Mutating a nanobody against a bacterial calcineurin-like phosphoesterase domain-containing protein

Target sequence: MSLGQVVALLADVHGEQELLRRALALCRTESVETIALLGDLFDRPDQADHCALLLAGWLVIGVYGNHERELALAARQRDLGLRRQTITLLQALRDRIVIEGVCLTHEVTGEDWAFSDALGRVASGVNGSHADQRPRLTFAGHTHYRQARDDRGSLDLSRGRVELDPRRRYLINPGPVVAGQFAIWYRQADVVVFREVDPVASLRVADRRRA

Starting nanobody (VHH), numbered sequentially along its chain, as is the target: QVQLVESGGGSVQAGGSLRLSCAASGNTDSIDVFGWFRQAPGKEREGVAALHIGFDKTYYADSVKGRFTVSLDNAKNTVYLQMNSLKPEDTALYYCAAQDPIFIGVRLDDKFYDYWGQGTQVTVSA

The predicted pose of the binder on its target:
């Protein structure tokens, strides 16, 4: 099983169909093979079908935000009138995914953030006997804050990219799609490139932060 | 664990037909995507056709469109590849494959498939 060689990292769409559409169009131009969803694709059930339809034709892997989890549980119990593609999407999402040394998660837990610590011993969820099994890369959303850090601290994003070192562990948030932000991971070159689509339009319909 | 077993391969003259079968067994309850791949001598393995059960959608490589048809028999848990108007360039070892349901969507690229059969040989003479 492979994530593919060109992976788009999309977090915190919050039902912003036009920004999602523009991000996916850029993904097509960049020959993206896989869309990795980092949670909060939508806020309300009435947005779910539209977002799922935009993702049709893409290979998708991803994790829940709170709204997707609740809707997925409800859809197992009763008919919500959702399209079959939407139900398939909701049923495929997970709380956390670890694949090929990569962790996909919506919210960073204490275990994930302890990768880079001068003391090296605060990682409660990473026991010493399993240290070499920890994910090399953690991709997360939730905070709506574009960020990258390695095991030594925060990284400078002023050049719009992070060149990954195979000997280091990273935590990366691509930024929220609701603000026109996302990222593309090019695995052959091992670089994460931060991308943007029309951020002025996104600010007008901006993140309300309330569910 | 999912196990896939192909059958129906053989030799045929150009213009003929064959039907390949792929019997799936084991933990198949969550499998939504099956694919057919082929590898000719000296070439890389290539995607031929795929079926997404949940959407009842089929996908084909350009080289086989209109000649090959993929289908499913749910009662037998068996995927078929009907191969018509066969050409010598269709000569290859044919594999059945299945995707892990953690992915949504279909690609005709073998790196996205987790479970593989052993293959069945198809030989098309001029």
């Amino acid at each position: 099983m492979s994530l593919g060689q060109v992976v788009a990292l999309l977090a915190d769409v919050h039902g912003e169909q036009e920004l999602l559409r523009r991000a996916l169009a850029l993904c097509r131009t960049e020959s993206v093979e896989t869309i990795a969803l980092l949670g909060d694709l939508f806020d309300r059930p009435d947005q779910a079908d539209h977002c799922a339809l935009l993702l049709a034709g893409w290979l998708v892997i991803g994790v829940y935000g709170n709204h997707e989890r609740e809707l997925a549980l409800a859809a197992r119990q009763r008919d919500l009138g959702l399209r079959r593609q939407t139900i398939t999407l909701l049923q495929a999402l997970r709380d956390r995914i670890v694949i090929e040394g990569v962790c996909l998660t919506h919210e960073v837990t204490g275990e994930d953030w302890a990768f880079s610590d001068a003391l090296g011993r605060v990682a409660s969820g990473v026991n010493g006997s399993h240290a070499d099994q920890r994910p090399r890369l953690t991709f997360a959303g939730h905070t709506h804050y574009r960020q990258a850090r390695d095991d030594r601290g925060s990284l400078d994003l002023s050049r719009g990219r992070v060149e990954l070192d195979p000997r280091r562990r990273y935590l990366i948030n691509p930024g929220p799609v609701v603000a026109g932000q996302f990222a593309i991971w090019y695995r052959q070159a091992d670089v994460v490139v931060f991308r943007e689509v029309d951020p002025v339009a996104s600010l007008r319909v901006a993140d309300r932060r309330r569910a | 664990q999912v196990q896939l077993v192909e059958s129906g391969g053989g030799s045929v003259q150009a213009g003929g037909s064959l039907r390949l079968s792929c019997a799936a067994s084991g933990n198949t309850d969550s499998i939504d995507v099956f694919g057919w791949f082929r590898q000719a001598p000296g070439k890389e393995r290539e995607g031929v056709a795929a079926l997404h059960i949940g959407f009842d959608k089929t996908y084909y490589a350009d080289s086989v469109k209109g000649r090959f048809t993929v289908s499913l028999d749910n009662a037998k848990n068996t995927v078929y590849l009907q191969m018509n108007s066969l050409k010598p360039e269709d000569t290859a070892l044919y594999y059945c494959a299945a995707q892990d349901p953690i992915f949504i969507g279909v690609r005709l690229d073998d790196k996205f498939y987790d479970y593989w059969g052993q293959g069945t040989q198809v030989t098309v003479s001029a």

All structures and binding changes here are computational predictions, and none is confirmed by measurement.

Design 1. The nanobody takes two mutations, F55->W in CDR2 and F112->Y in CDR3. F55 rests against target Q85, while F112 sits against target S2, G4, E33 and L59. Set against the starting sequence, the variant's predicted affinity comes out behind. It has no reliable pose, so there are no new contacts to read. Either the larger ring at 55 or the added hydroxyl at 112 could be responsible. The starting sequence remains the current lead.

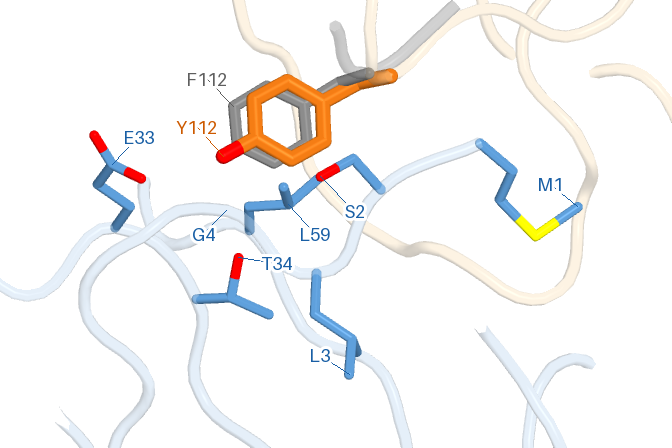
F112->Y near target S2, G4, E33 and L59, with the old side chain in gray, the new one in orange and target residues in blue. Each close-up shows one of several predicted models, with close polar atoms joined by dashes; a bond that most other predictions lack is treated as absent in the text.

Design 2. D114->Y replaces a CDR3 aspartate that lies against target M1 and hydrogen bonds to its backbone. In the prediction, this makes for a far better binder. Yet Y114 has no persistent contact with the target. Elsewhere, nanobody K111 picks up target G4, F103 loses target I99, and R107 loses its hydrogen bond to the backbone of target E33. These contacts don't explain the gain. Y114 is carried forward in the current lead.

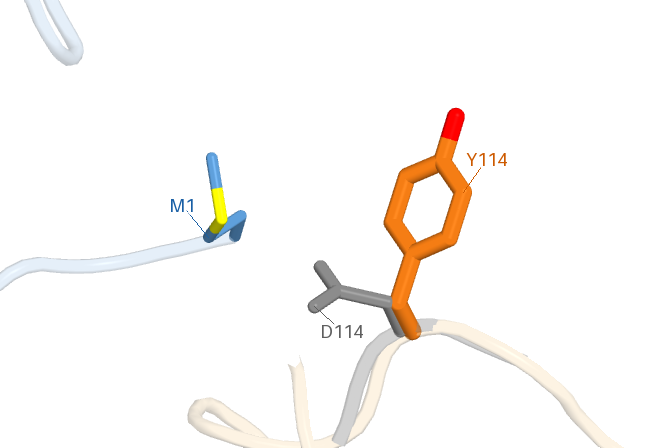
D114->Y beside target M1.

Design 3. F112->S removes the CDR3 ring that, in the current lead, lies against target S2, L3, G4 and L59. Interaction with the target is expected to be strongly disfavoured, and no dependable pose emerges. Serine is small and polar, so it probably cannot cover the surface that phenylalanine buries between the target's N-terminal segment and L59. F112 stays.

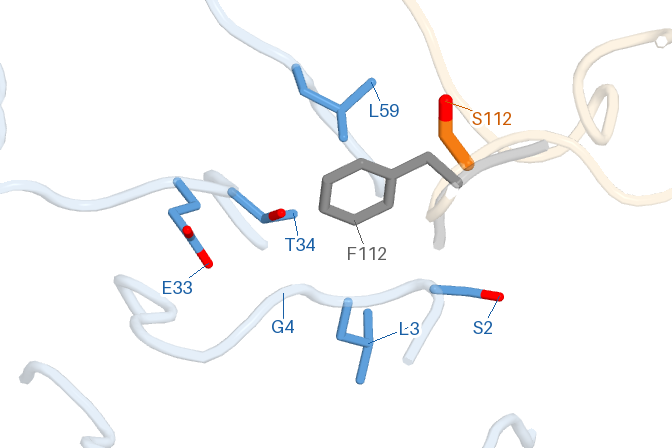
F112->S with target S2, L3, G4 and L59.

Design 4. V106->L lengthens a CDR3 side chain that only grazes target L59. Think of it as a predicted downgrade to binding. Leucine makes the same marginal contact, so the extra carbon finds no new surface. The contacts give no reason for the decline, though the loop's own shape may suit a beta-branched residue. V106 is kept.

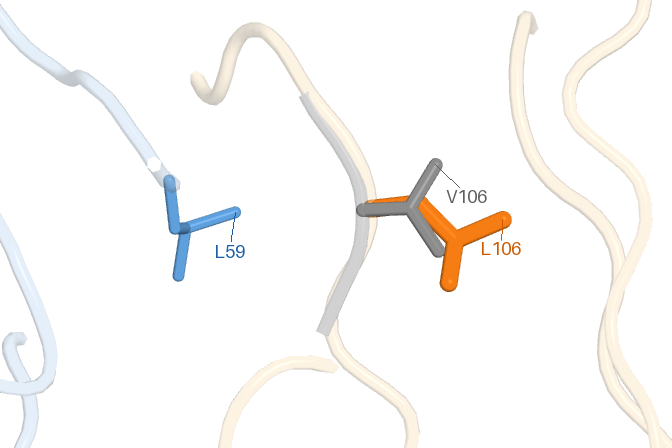
V106->L next to target L59.

Design 5. F112->M puts a flexible, sulfur-containing chain in place of the ring that meets target S2, L3, G4 and L59. Its computed affinity falls far behind that of the current lead, and the complex cannot be placed with confidence. Since methionine is nonpolar, hydrophobicity alone seems insufficient here. Taken with serine, and more loosely with the tyrosine in design 1, this suggests a preference for a flat, unsubstituted ring. The lead is unchanged.

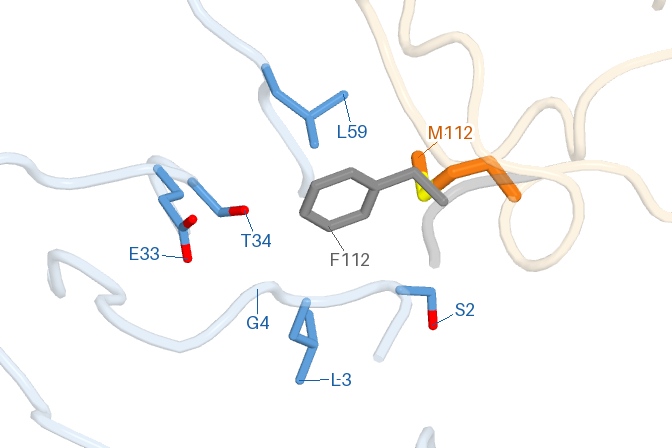
F112->M with target S2, L3, G4 and L59.

Design 6. D100->N and D109->Y each remove a negative charge from CDR3. D100 touches target M1, and D109 sits close to the like-charged target E33. Together they make for a much worse binder in the model, with no trustworthy pose. Removing a repulsion sounds helpful, but any such benefit is hidden here. One of the aspartates may help shape the loop, or tyrosine may be too bulky, and the pair cannot tell us which. Neither mutation is kept.

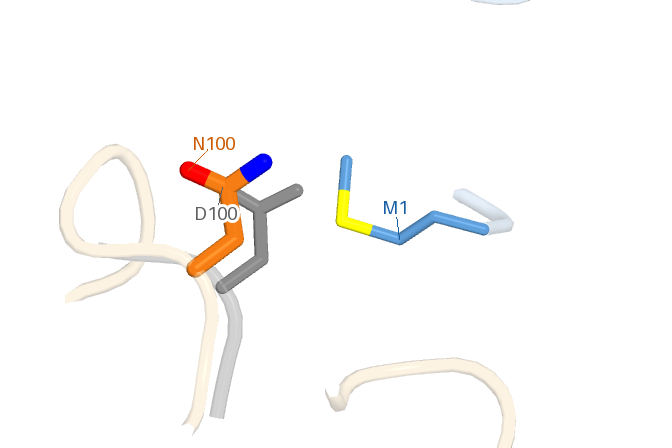
D100->N beside target M1.

Design 7. F103->W enlarges a CDR3 ring that nestles against target M1, L59 and I61. The prediction is that interaction will be heavily disfavoured. The variant settles into no convincing pose. Tryptophan is chemically reasonable for such nonpolar neighbours, so the likelier problem is that its fused double ring does not fit among them. The current lead keeps F103.

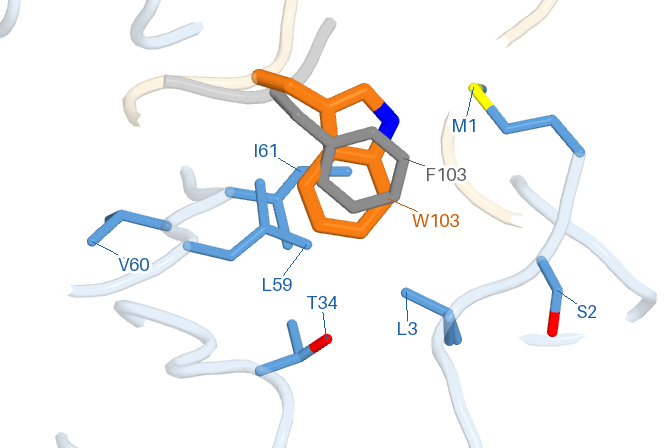
F103->W among target M1, L59 and I61.

Design 8. D56->N changes a CDR2 residue with no lasting target contact, and D100->F changes the CDR3 residue touching target M1. Think of the pair as a downgrade to modelled binding. N56 still makes no consistent contact, and F100 reaches only M1, so the ring gains no new partner. As in design 6, losing the acid at 100 accompanies a decline, but again a second mutation clouds the cause. Both are dropped.

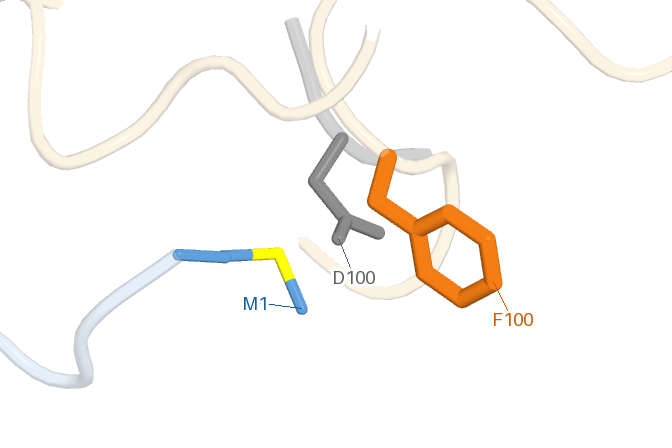
D100->F beside target M1.

Design 9. R107->W and K111->Y swap two basic CDR3 residues for aromatics. R107 leans on target E33 and L59. K111 forms a salt bridge with target E33, touches S2 and G4, and shares a backbone hydrogen bond with S2. Predicted affinity comes out far behind the current lead, and the pose becomes uncertain. Stripping both positive charges from around an acidic target residue, with nanobody D109 still nearby, is a plausible cause, as is the added bulk. Neither mutation can be singled out, and neither is kept.

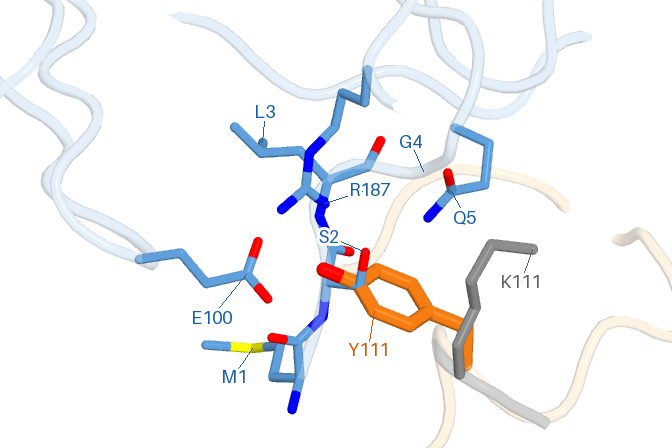
K111->Y laid onto the earlier design's pose, near target M1, S2, L3, G4 and Q5.

Design 10. F103->Y and I104->F change adjacent CDR3 residues. F103 contacts target M1, L59 and I61, while I104 contacts target V60, L89 and A92 and makes a backbone hydrogen bond with V60. The combination is predicted to make a better binder. Y103 gives up M1, keeps L59 and I61, and hydrogen bonds to the backbone of S2. F104 retains the V60 bond and spreads across L55, A56, V60, Q85, T88 and L89, mostly helical residues of the target.

Around them, nanobody F55 gains target A56 and I102 gains target R94. G54 loses its backbone hydrogen bond to target R84, and K111 loses both its backbone bond with target S2 and its contact with G4. The new polar anchor and broader packing probably outweigh these losses, though this design cannot divide the credit. Both mutations join the current lead.

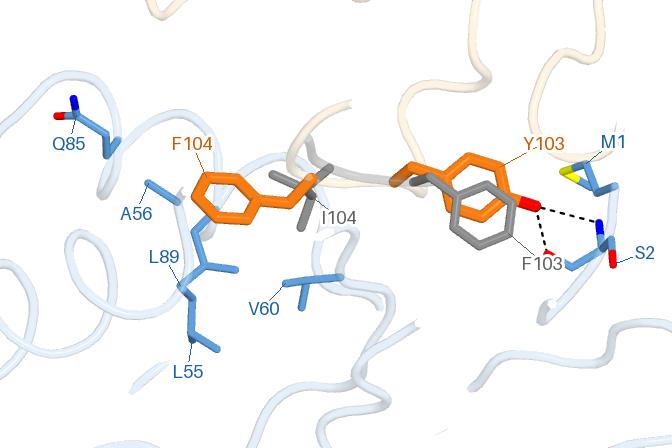
I104->F and F103->Y with target M1, S2, L55, A56, V60, Q85 and L89.

Design 11. D100->E lengthens one CDR3 acid, and Y114->D restores another. In the current lead, both D100 and Y114 touch target M1. Interaction with the target is computed to be favoured. E100 stays against M1, and D114 both touches it and hydrogen bonds to its backbone. Nanobody I102 also gains M1, while K111 trades target S2 for G4. A better hold on the target's N-terminus may be the reason. Because design 2 favoured the opposite swap at 114, either that preference depends on the surrounding loop or E100 more than covers the cost. Both are carried forward.

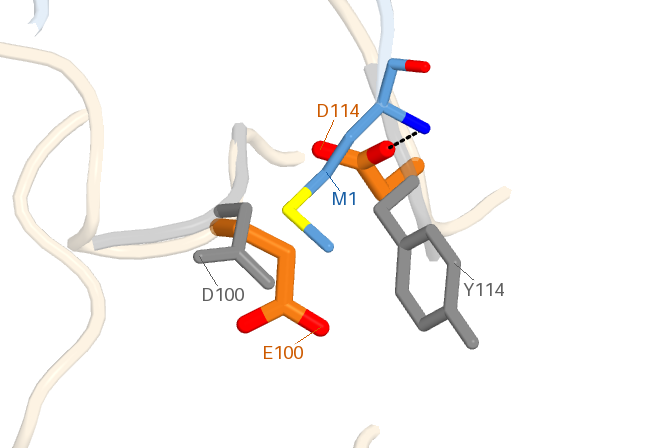
Y114->D and D100->E around target M1.

Design 12. F104->H and G105->M alter the middle of CDR3. F104 covers target L55, A56, V60, Q85, T88 and L89 and bonds to the V60 backbone, whereas G105 merely brushes target W58 and L59. Count this as a large predicted downgrade to binding. No credible pose is found. Histidine may be too polar for this largely hydrophobic patch, or the loop may need glycine's backbone freedom and lack of bulk. The current lead stands.

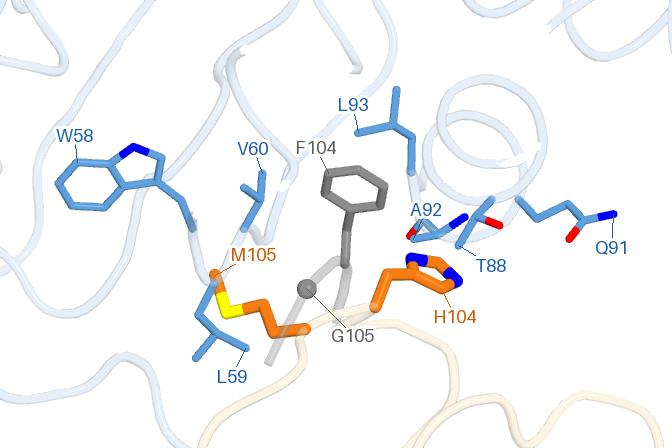
F104->H and G105->M laid onto the earlier design's pose, near target W58, L59, V60, T88 and A92.

Design 13. Y103->F removes just the hydroxyl from a residue that rests on target L59 and hydrogen bonds to the backbone of target S2. Against the current lead, modelled affinity comes out far behind. F103 touches M1, L59 and I61, but the hydrogen bond is gone. This single mutation isolates the value of tyrosine in this background, and suggests that the bond matters more than the extra nonpolar contacts. Y103 stays.

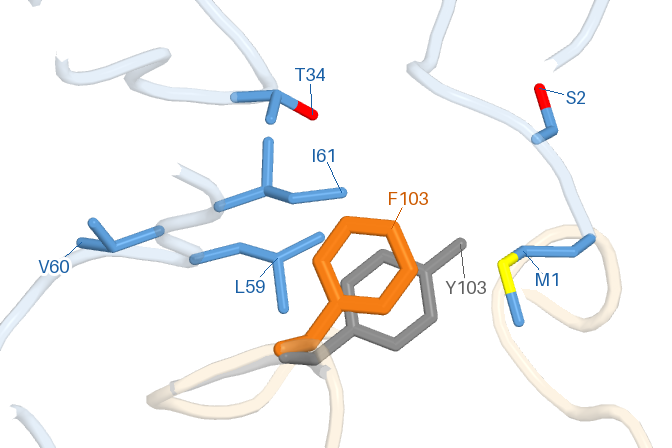
Y103->F with target M1, S2, L59 and I61.

Design 14. Y103->L puts an aliphatic side chain where tyrosine meets target L59 and the S2 backbone. The expected result is a far worse binder. Like phenylalanine, leucine contacts M1, L59 and I61 without bonding to S2. Nanobody K111 recovers its contact and backbone bond with target S2, while E100 loses target M1. Reaching S2 through K111 apparently does not substitute for the tyrosine. The mutation is dropped.

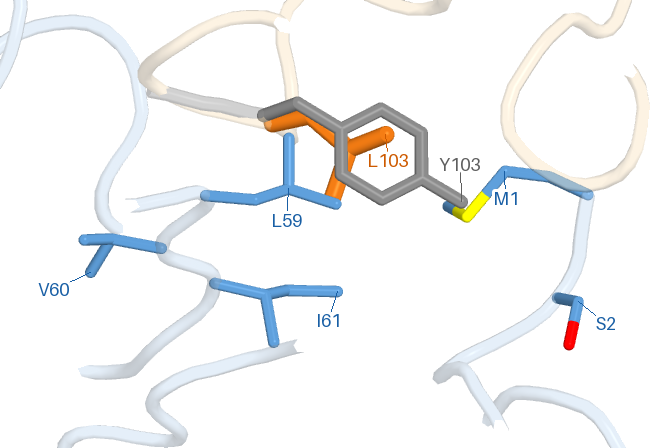
Y103->L with target M1, S2, L59 and I61.

Design 15. I102->F comes with Y103->F. I102 sits against target M1, I61, R94 and I97, and Y103 holds target L59 and the S2 backbone. Interaction is predicted to be strongly disfavoured. F102 keeps M1, I61 and R94 but misses I97, and F103 again touches M1, L59 and I61 without the hydrogen bond. Nanobody K111 gains target S2, and F104 loses target Q85. Y103->F alone already causes a large predicted drop, so all we learn about F102 is that it does not rescue it. Neither is kept.

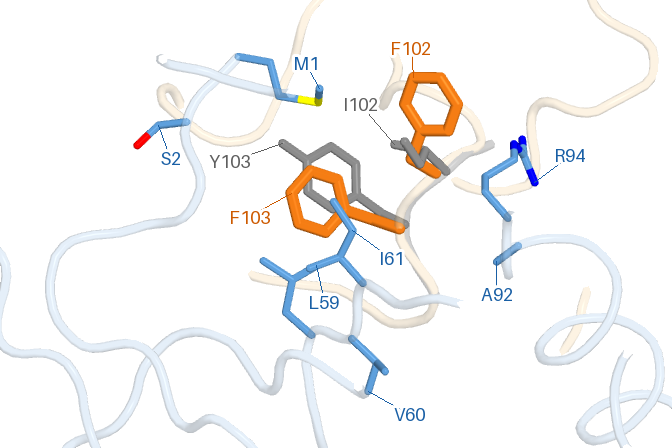
I102->F and Y103->F with target M1, S2, L59, I61 and R94.

The best overall is design 11, which differs from the start by D100->E, F103->Y and I104->F. It has a confidently modelled interface and is predicted to bind far better than the starting nanobody.

Final sequence: QVQLVESGGGSVQAGGSLRLSCAASGNTDSIDVFGWFRQAPGKEREGVAALHIGFDKTYYADSVKGRFTVSLDNAKNTVYLQMNSLKPEDTALYYCAAQEPIYFGVRLDDKFYDYWGQGTQVTVSA

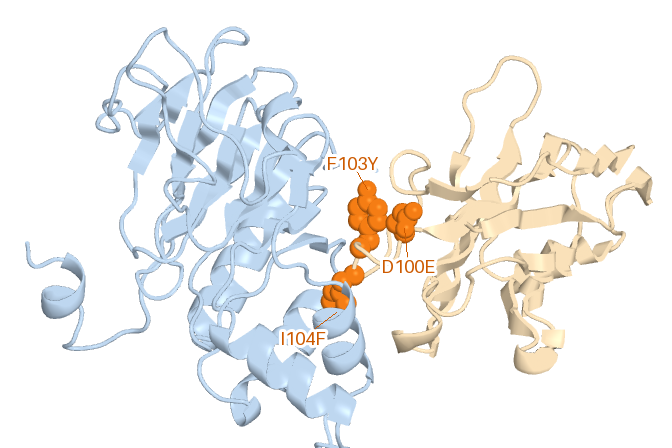
The whole final complex, with the target in pale blue, the nanobody in pale orange and the side chains that differ from the start as orange spheres.

For this target, the predictions favour an interface carried by CDR3, supported in CDR2 by G54 bonding to target R84 and F55 resting on target A56, Q85 and T88. The clearest preferences are tyrosine at nanobody position 103, bonding to the target's S2 backbone, and phenylalanine at 112, against target S2, G4 and L59. The best design also has a hydrophobic ring at 104 over the helical patch beside target V60, isoleucine at 102 against target I61 and I97, basic residues at 107 and 111 by target E33, and acids at 100 and 114 by target M1. Evidence for these comes from paired mutations, and at 114 it is mixed. The predictions argue against tryptophan or purely nonpolar side chains at 103, serine or methionine at 112, and leucine at 106. They also disfavour replacing both basic residues with aromatics, or combining histidine at 104 with methionine at 105.